User: The target is a peptidase C39-like domain-containing protein from Streptosporangiaceae.

Target sequence: MFRLAVALALAAATWIASSAPADAATSYKLNFTQQSQQYSNWCWAATGNSVAAYYGYSYSQNQFCNLAFNRGVNTSCPNNQATLGNDQTAFRQIGINPGVYVYDYLTYAAIVREIDAERPIMARIQWTSGGGHMEVIYGYDKTSSYVYWGNPWPSSTRYNWSTYSYYVSNSSFFWTHSLDYIGA

Starting nanobody, numbered sequentially along its chain: QVQLVESGGGLVQAGGSLRLSCAASGNIPRISLVGWYRQTPGSQRELVATIIWFKYGPAGNTNYVDSVKGRFTISGDNAKNTVYLQMSSLKPEDTAVYYCNLLMPTPDGLSHYDYWGQGTQVTVSS

Co-folded model of the target and the binder:
């Protein structure tokens, strides 16, 4: 009386990867390109326009500058300092959510939140020697509490990293103002 | 909006020590640059030392002019809203009115406010 031993069908145990919750990233960097500023007072325009380019817009820094001041878009924009608020005006004109203007440095958790949401952060630093500068935070690494940031100054290194504590404060500068939730 | 009050000046013999205090009150920013300056009659105020000051955390980086390095120490006590200048090995050349300054960037970040105290006289006799 024939009973074929049914060859154990290897049920390919489909590994149903039970949908384990996605782990929070240990590190993440945006695909962000920092522009070099074209004029001496345009750290704000170079950083703001780099963020606009990250969101897929194709403006020159001169066009971005004119948008920030409600000028004719192809006129010659003056080489003047401006604020994160002027960057917000340019973003609004472009159709990017202008984000939130914060009169403070951000927490490390806030940096992680923004970068995980695919949002670059604009930062204004104060030089201890006087004057200010603008930069873009585009990444983090939790292993050593690093931040990654772009510097638009032409003769400076474009892409940098440091500890969070160093970026908040060091002998050369401290972080005073932020723009987060850009594009949210 | 920020008020600064210096204290701790006085007369001291060369080689002596003094501790100056700068008590801050009002709407103190979360992070600022605090400095000690000094002035003799007929001269401009000169920088002595700076500290990056956190209202709610440990003090940040310090800087000193060369003439006071190793003799003066700037420090902060944020529980008392106070910045100190510990002066030691005092010289007659250190005789001046000492002023505290707090630098606060404006909300738009284009400029800054400077807040000054009234000054405290330090006199170092030879």
């Amino acid at each position: 009386m024939f009973r074929l031993a049914v060859a154990l069908a290897l049920a390919a145990a489909t590994w149903i990867a039970s949908s384990a919750p996605a782990d929070a990233a240990t590190s993440y960097k945006l695909n962000f390109t920092q522009q070099s500023q074209q004029y001496s007072n345009w750290c704000w325009a170079a950083t703001g326009n780099s963020v606009a380019a990250y969101y897929g817009y194709s403006y020159s820094q001169n066009q971005f500058c004119n948008l920030a001041f409600n000028r004719g878009v192809n006129t010659s924009c003056p080489n003047n300092q401006a604020t994160l608020g002027n960057d917000q005006t340019a973003f609004r004109q472009i159709g990017i959510n202008p984000g939130v203007y914060v009169y403070d440095y951000l927490t490390y958790a806030a940096i992680v939140r923004e970068i995980d949401a695919e949002r670059p952060i604009m930062a204004r630093i104060q030089w201890t020697s006087g004057g200010g500068h603008m930069e873009v935070i585009y990444g983090y690494d939790k292993t050593s509490s690093y931040v990654y940031w772009g510097n638009p100054w032409p003769s400076s290194t474009r892409y940098n990293w440091s500890t969070y504590s160093y970026y908040v404060s060091n002998s050369s500068f401290f972080w005073t103002h932020s723009l987060d939730y850009i594009g949210a | 909006q920020v008020q600064l009050v210096e204290s701790g000046g006085g007369l001291v013999q060369a080689g002596g020590s003094l501790r100056l205090s700068c008590a801050a009150s009002g709407n103190i920013p979360r992070i600022s640059l605090v400095g000690w300056y000094r002035q003799t009659p007929g001269s401009q105020r000169e920088l002595v030392a700076t500290i990056i000051w956190f209202k709610y955390g440990p003090a940040g980086n310090t800087n000193y002019v060369d003439s006071v390095k190793g003799r003066f120490t700037i420090s902060g006590d944020n529980a008392k809203n106070t910045v100190y200048l510990q002066m030691s090995s005092l010289k007659p050349e250190d005789t001046a009115v000492y002023y505290c300054n707090l630098l606060m960037p404006t909300p738009d970040g284009l400029s800054h406010y400077d807040y000054w105290g009234q000054g405290t006289q330090v006199t170092v006799s030879s």

All structures here, and every verdict on how a swap affects binding, are computed rather than measured.

What does S32A/H112S do to the nanobody?

Expert: Predicted affinity rises, and this variant becomes the parent sequence. Position 32 in CDR1 only grazes target F174 before and after, while position 112 in CDR3 has no lasting contact either way. Elsewhere, binder I31 trades target Y105 for T176, binder N61 gains a backbone hydrogen bond to target S169, and binder I52 leaves target T128. These contacts don't clearly explain the gain, and neither swap can be credited alone.

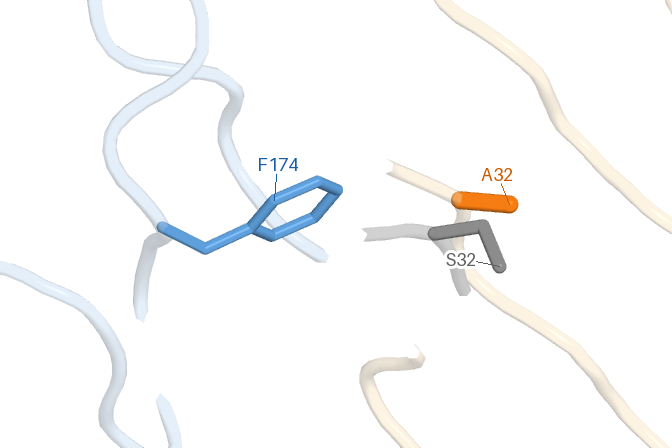
S32A beside target F174, with the old side chain gray, the new one orange and the target blue. The close-ups each come from a single predicted structure, whose polar contacts are dashed; the text counts only contacts that most of the models share.

User: What about P107L in CDR3?

Expert: It is predicted to be harmless but no help, so the parent sequence keeps proline. Both residues lie against target Y103 and make backbone hydrogen bonds to target Y101 and H177. Nearby, binder P105 loses touch with target T176.

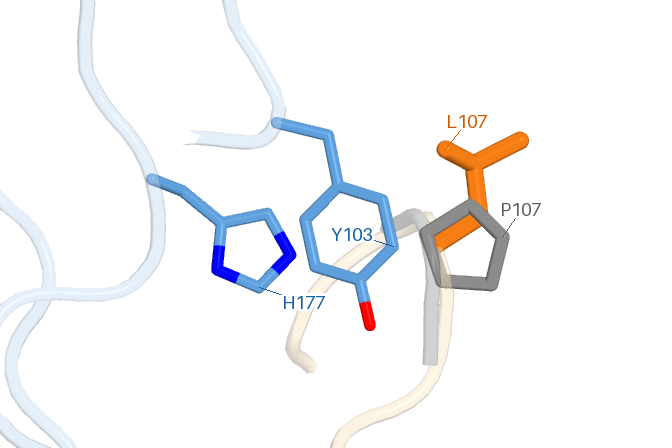
P107L with target Y103 and H177.

User: And F54N in CDR2?

Expert: The modelled interface improves, and N54 is carried forward. Phenylalanine rests against target Y105, V168 and S169, whereas asparagine hydrogen-bonds to target D104, and the pose shifts. Binder I31, L47 and N61 gain contact with target Y105, S171 and V168, respectively. Binder R30 loses its salt bridge to target D104, and N61 gives up its backbone bond to target S169 and its contact with N170. A small amide suits an acidic neighbour, though the benefit may also come from the new seating.

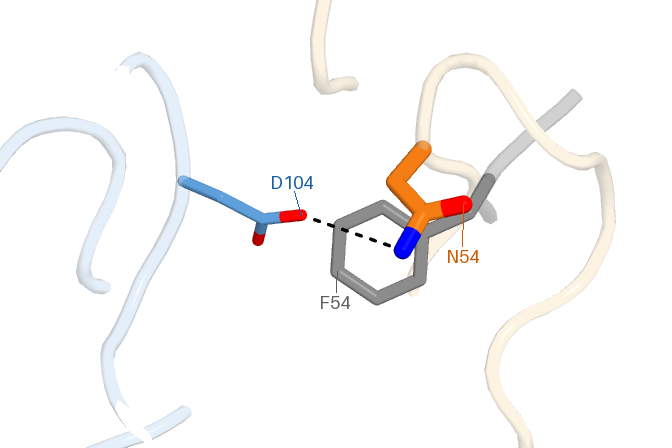
F54N near target D104, with the old binder laid onto the new pose.

User: How does N54H compare?

Expert: Predicted affinity falls sharply, so N54 stays. Histidine leans on target Y105 and hydrogen-bonds to it, replacing the bond to target D104, while framework residue L47 loses target S171. Since both phenylalanine and histidine fare worse, this position seems to prefer a compact partner for D104 over a ring.

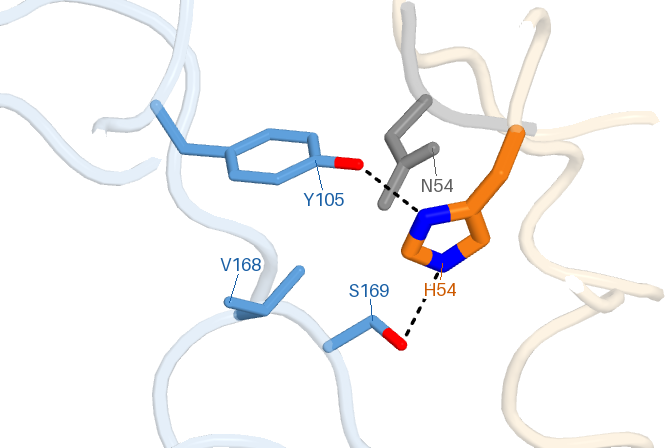
N54H with target Y105, V168 and S169, the old binder overlaid on the new pose.

User: What happens with L103T/P105L in CDR3?

Expert: This variant is expected to be a much weaker binder and is dropped. In the parent sequence, L103 sits against target Q126, T128 and F174, and P105 against target T176 and H177. The variant cannot be placed reliably on the target, so its contacts are unknown. Losing either leucine's nonpolar bulk or proline's rigidity could be responsible.

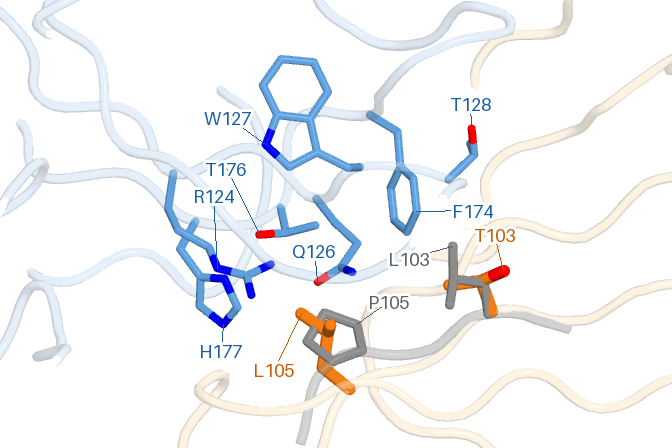
L103T/P105L among target residues including Q126, T128, F174, T176 and H177.

User: What does I31W do in CDR1?

Expert: It is predicted to weaken binding, and I31 remains. Isoleucine touches target D104, Y105, F174 and T176; tryptophan keeps D104 and Y105 and reaches target Y103, but leaves F174 and T176. Binder P105 and T106 gain contacts, while binder N61 loses a hydrogen bond to target S169. The broad ring probably fits the F174 and T176 surface less well.

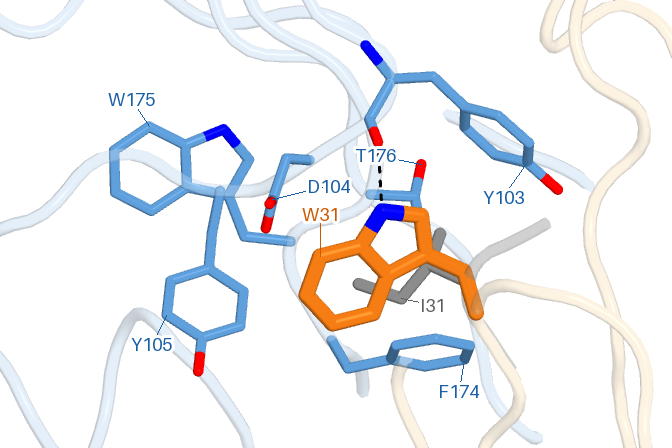
I31W with target Y103 to Y105 and F174 to T176.

User: And S112T?

Expert: Predicted affinity is essentially unchanged, so S112 stays. Both side chains carry a hydroxyl, and both residues hydrogen-bond to target Q126. Threonine also nestles against that glutamine, with no evident benefit.

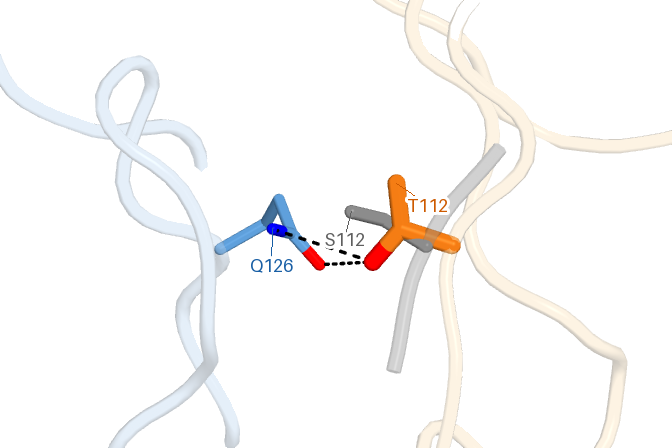
S112T beside target Q126.

User: How does L103G fare?

Expert: The modelled interface deteriorates severely, and the parent sequence stands. Glycine removes the side chain that covers target Q126, T128 and F174, and no dependable binding arrangement emerges. This single swap shows that binder L103 matters in the predictions, probably through its nonpolar bulk. That also fits L103T/P105L, although the effect of P105L remains unknown.

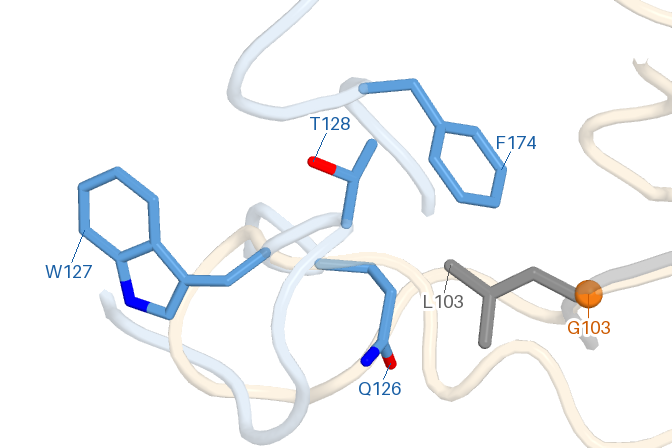
L103G laid onto the earlier pose, with target Q126, W127, T128 and F174.

User: What about I31K/G109Y?

Expert: The pair is predicted to be very harmful and is not kept. Lysine forms a salt bridge with target D104 and still touches F174, but loses Y105 and T176. In CDR3, tyrosine retains glycine's backbone bond to target R124 and adds contact with target Y103 and H177. Binder N61 loses a hydrogen bond to target S169. Placing a charge against an aromatic surface may cost more than the salt bridge returns, but either swap could be at fault.

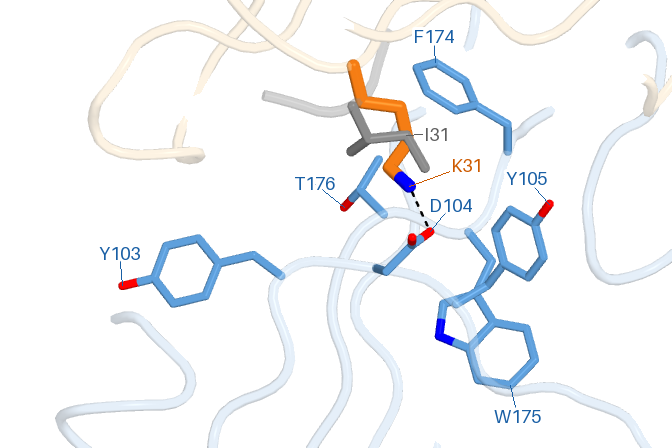
I31K with target Y103 to Y105 and F174 to T176.

User: What does P107L do in the current parent sequence?

Expert: Here it is predicted to strengthen binding, and it is adopted. In this background, which includes F54N, proline has no persistent target contact. Leucine reaches target Y103 and makes a backbone hydrogen bond to target H177. Binder D108 also settles against target T83, though binder S112 loses its bond to target Q126. Leucine plausibly helps now because it restores contacts that proline already supplies in the earlier pose.

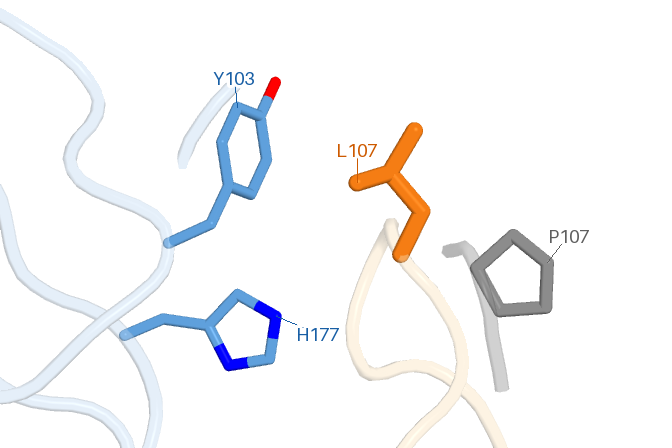
P107L beside target Y103 and H177.

User: And D108I/S111N, in the same loop?

Expert: Predicted affinity falls steeply, so both swaps are discarded. Aspartate touches target T83 and has a backbone bond to target Y101, while isoleucine holds onto nothing consistently. Position 111 goes from brushing target R124 and Q126 to a backbone bond with R124. Binder L110 gains backbone bonds, but L107 loses target Y103 and H177, and binder G109 loses its bond to R124. The loop appears to rearrange unfavorably, though the cause cannot be assigned to one swap.

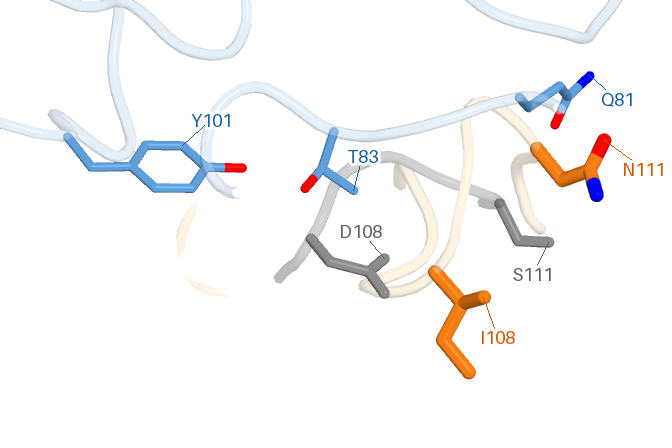
D108I/S111N with target Q81, T83 and Y101.

User: What is the effect of I31A?

Expert: The variant is expected to be a weaker binder, so isoleucine is retained. I31 fits against target Y105, F174 and T176, whereas alanine only skims the area. New contacts from binder I52, P105 and T106 apparently don't compensate. Together with the tryptophan and lysine variants, this suggests a preference for a medium-sized nonpolar side chain.

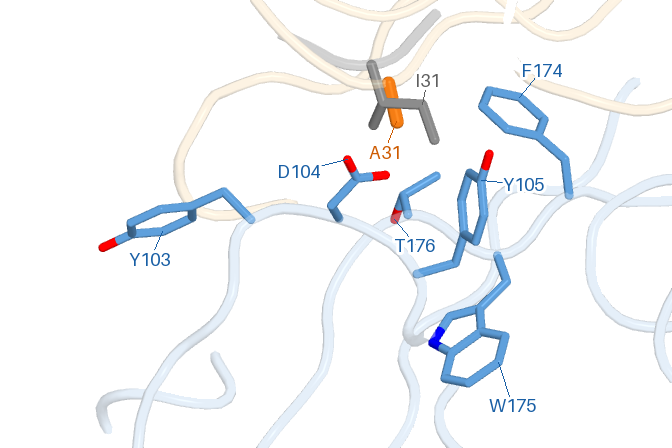
I31A with target Y103 to Y105 and F174 to T176.

User: How about L33F/G109T?

Expert: The modelled interface deteriorates greatly, and neither swap is kept. In CDR1, phenylalanine preserves leucine's contact with target F174 and adds T128. Threonine loses glycine's backbone bond to target R124 and makes only glancing contacts. Binder L107, D108 and L110 lose their links to target H177, T83 and A82, respectively, although L110 gains a backbone bond to target Q81. CDR3 may need glycine's flexibility, but position 109 has not been changed alone.

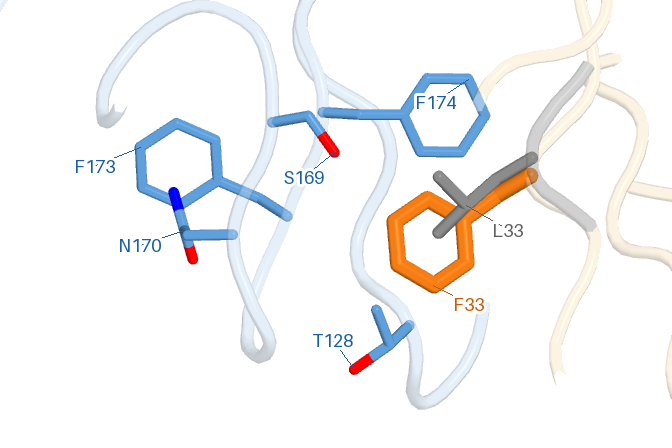
L33F with target T128, S169, N170, F173 and F174.

User: And L33P?

Expert: It is predicted to weaken binding substantially, so L33 stays. Proline still meets target F174, but binder I31, L103 and P105 lose target T176, T128 and H177, respectively, as new contacts form with target Y103 and Y105. Proline restricts the backbone and lacks an amide hydrogen, so it may distort CDR1 and displace its neighbours.

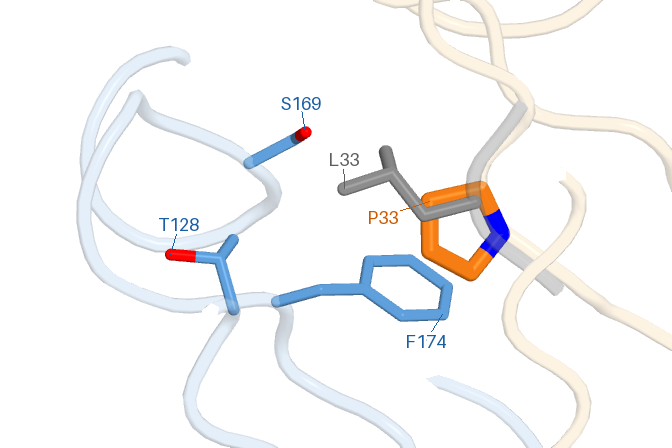
L33P with target T128, S169 and F174.

User: What does I52T do in CDR2?

Expert: It is predicted to be harmful, and the parent sequence is unchanged. Isoleucine lies against target S169 and F174, while threonine only brushes target Y105 and S169. The smaller, more polar side chain probably leaves F174 less well covered.

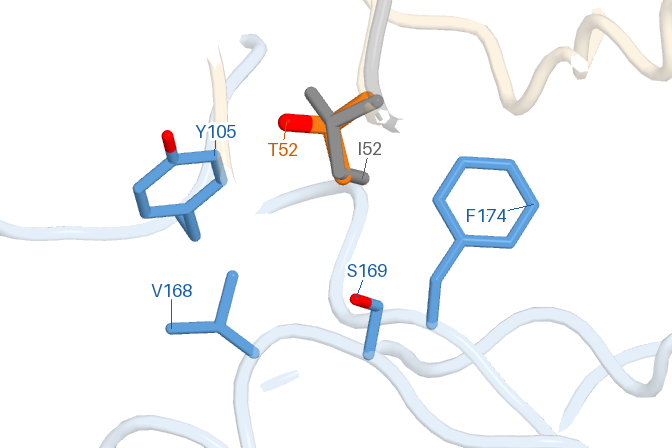
I52T with target Y105, V168, S169 and F174.

User: Which design comes out best, and what does this target want from a binder?

Expert: The best design carries S32A/F54N/P107L/H112S. Its interface is modelled with confidence, and it is expected to be a much stronger binder than the starting nanobody.

Final sequence: QVQLVESGGGLVQAGGSLRLSCAASGNIPRIALVGWYRQTPGSQRELVATIIWNKYGPAGNTNYVDSVKGRFTISGDNAKNTVYLQMSSLKPEDTAVYYCNLLMPTLDGLSSYDYWGQGTQVTVSS

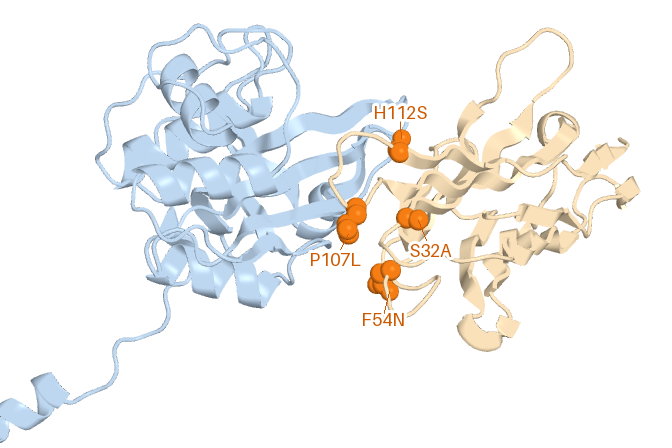
The final complex, with the target pale blue, the binder pale orange and side chains that differ from the start as orange spheres.

The predictions favor medium-sized aliphatic side chains around target F174, supplied by binder I31, L33, I52 and L103. At binder position 54 they favor asparagine over a ring and, with that in place, leucine at 107 against target Y103.

CDR3 extends the interface: binder P105 meets target T176 and H177, binder L110 covers target Q81 to T83, and binder L107, D108 and G109 make backbone hydrogen bonds to target H177, Y101 and R124. Framework residues L47, N61 and N63 engage the target between S165 and S171, though no swap tests them.

The predictions argue against shrinking binder positions 31, 52 or 103, tryptophan at 31 and proline at 33. Lysine at 31 and replacements for P105, D108 or G109 also look risky, on the evidence of paired swaps only. Added contacts tend not to pay when they come at the expense of the nonpolar cluster or the CDR3 backbone bonds.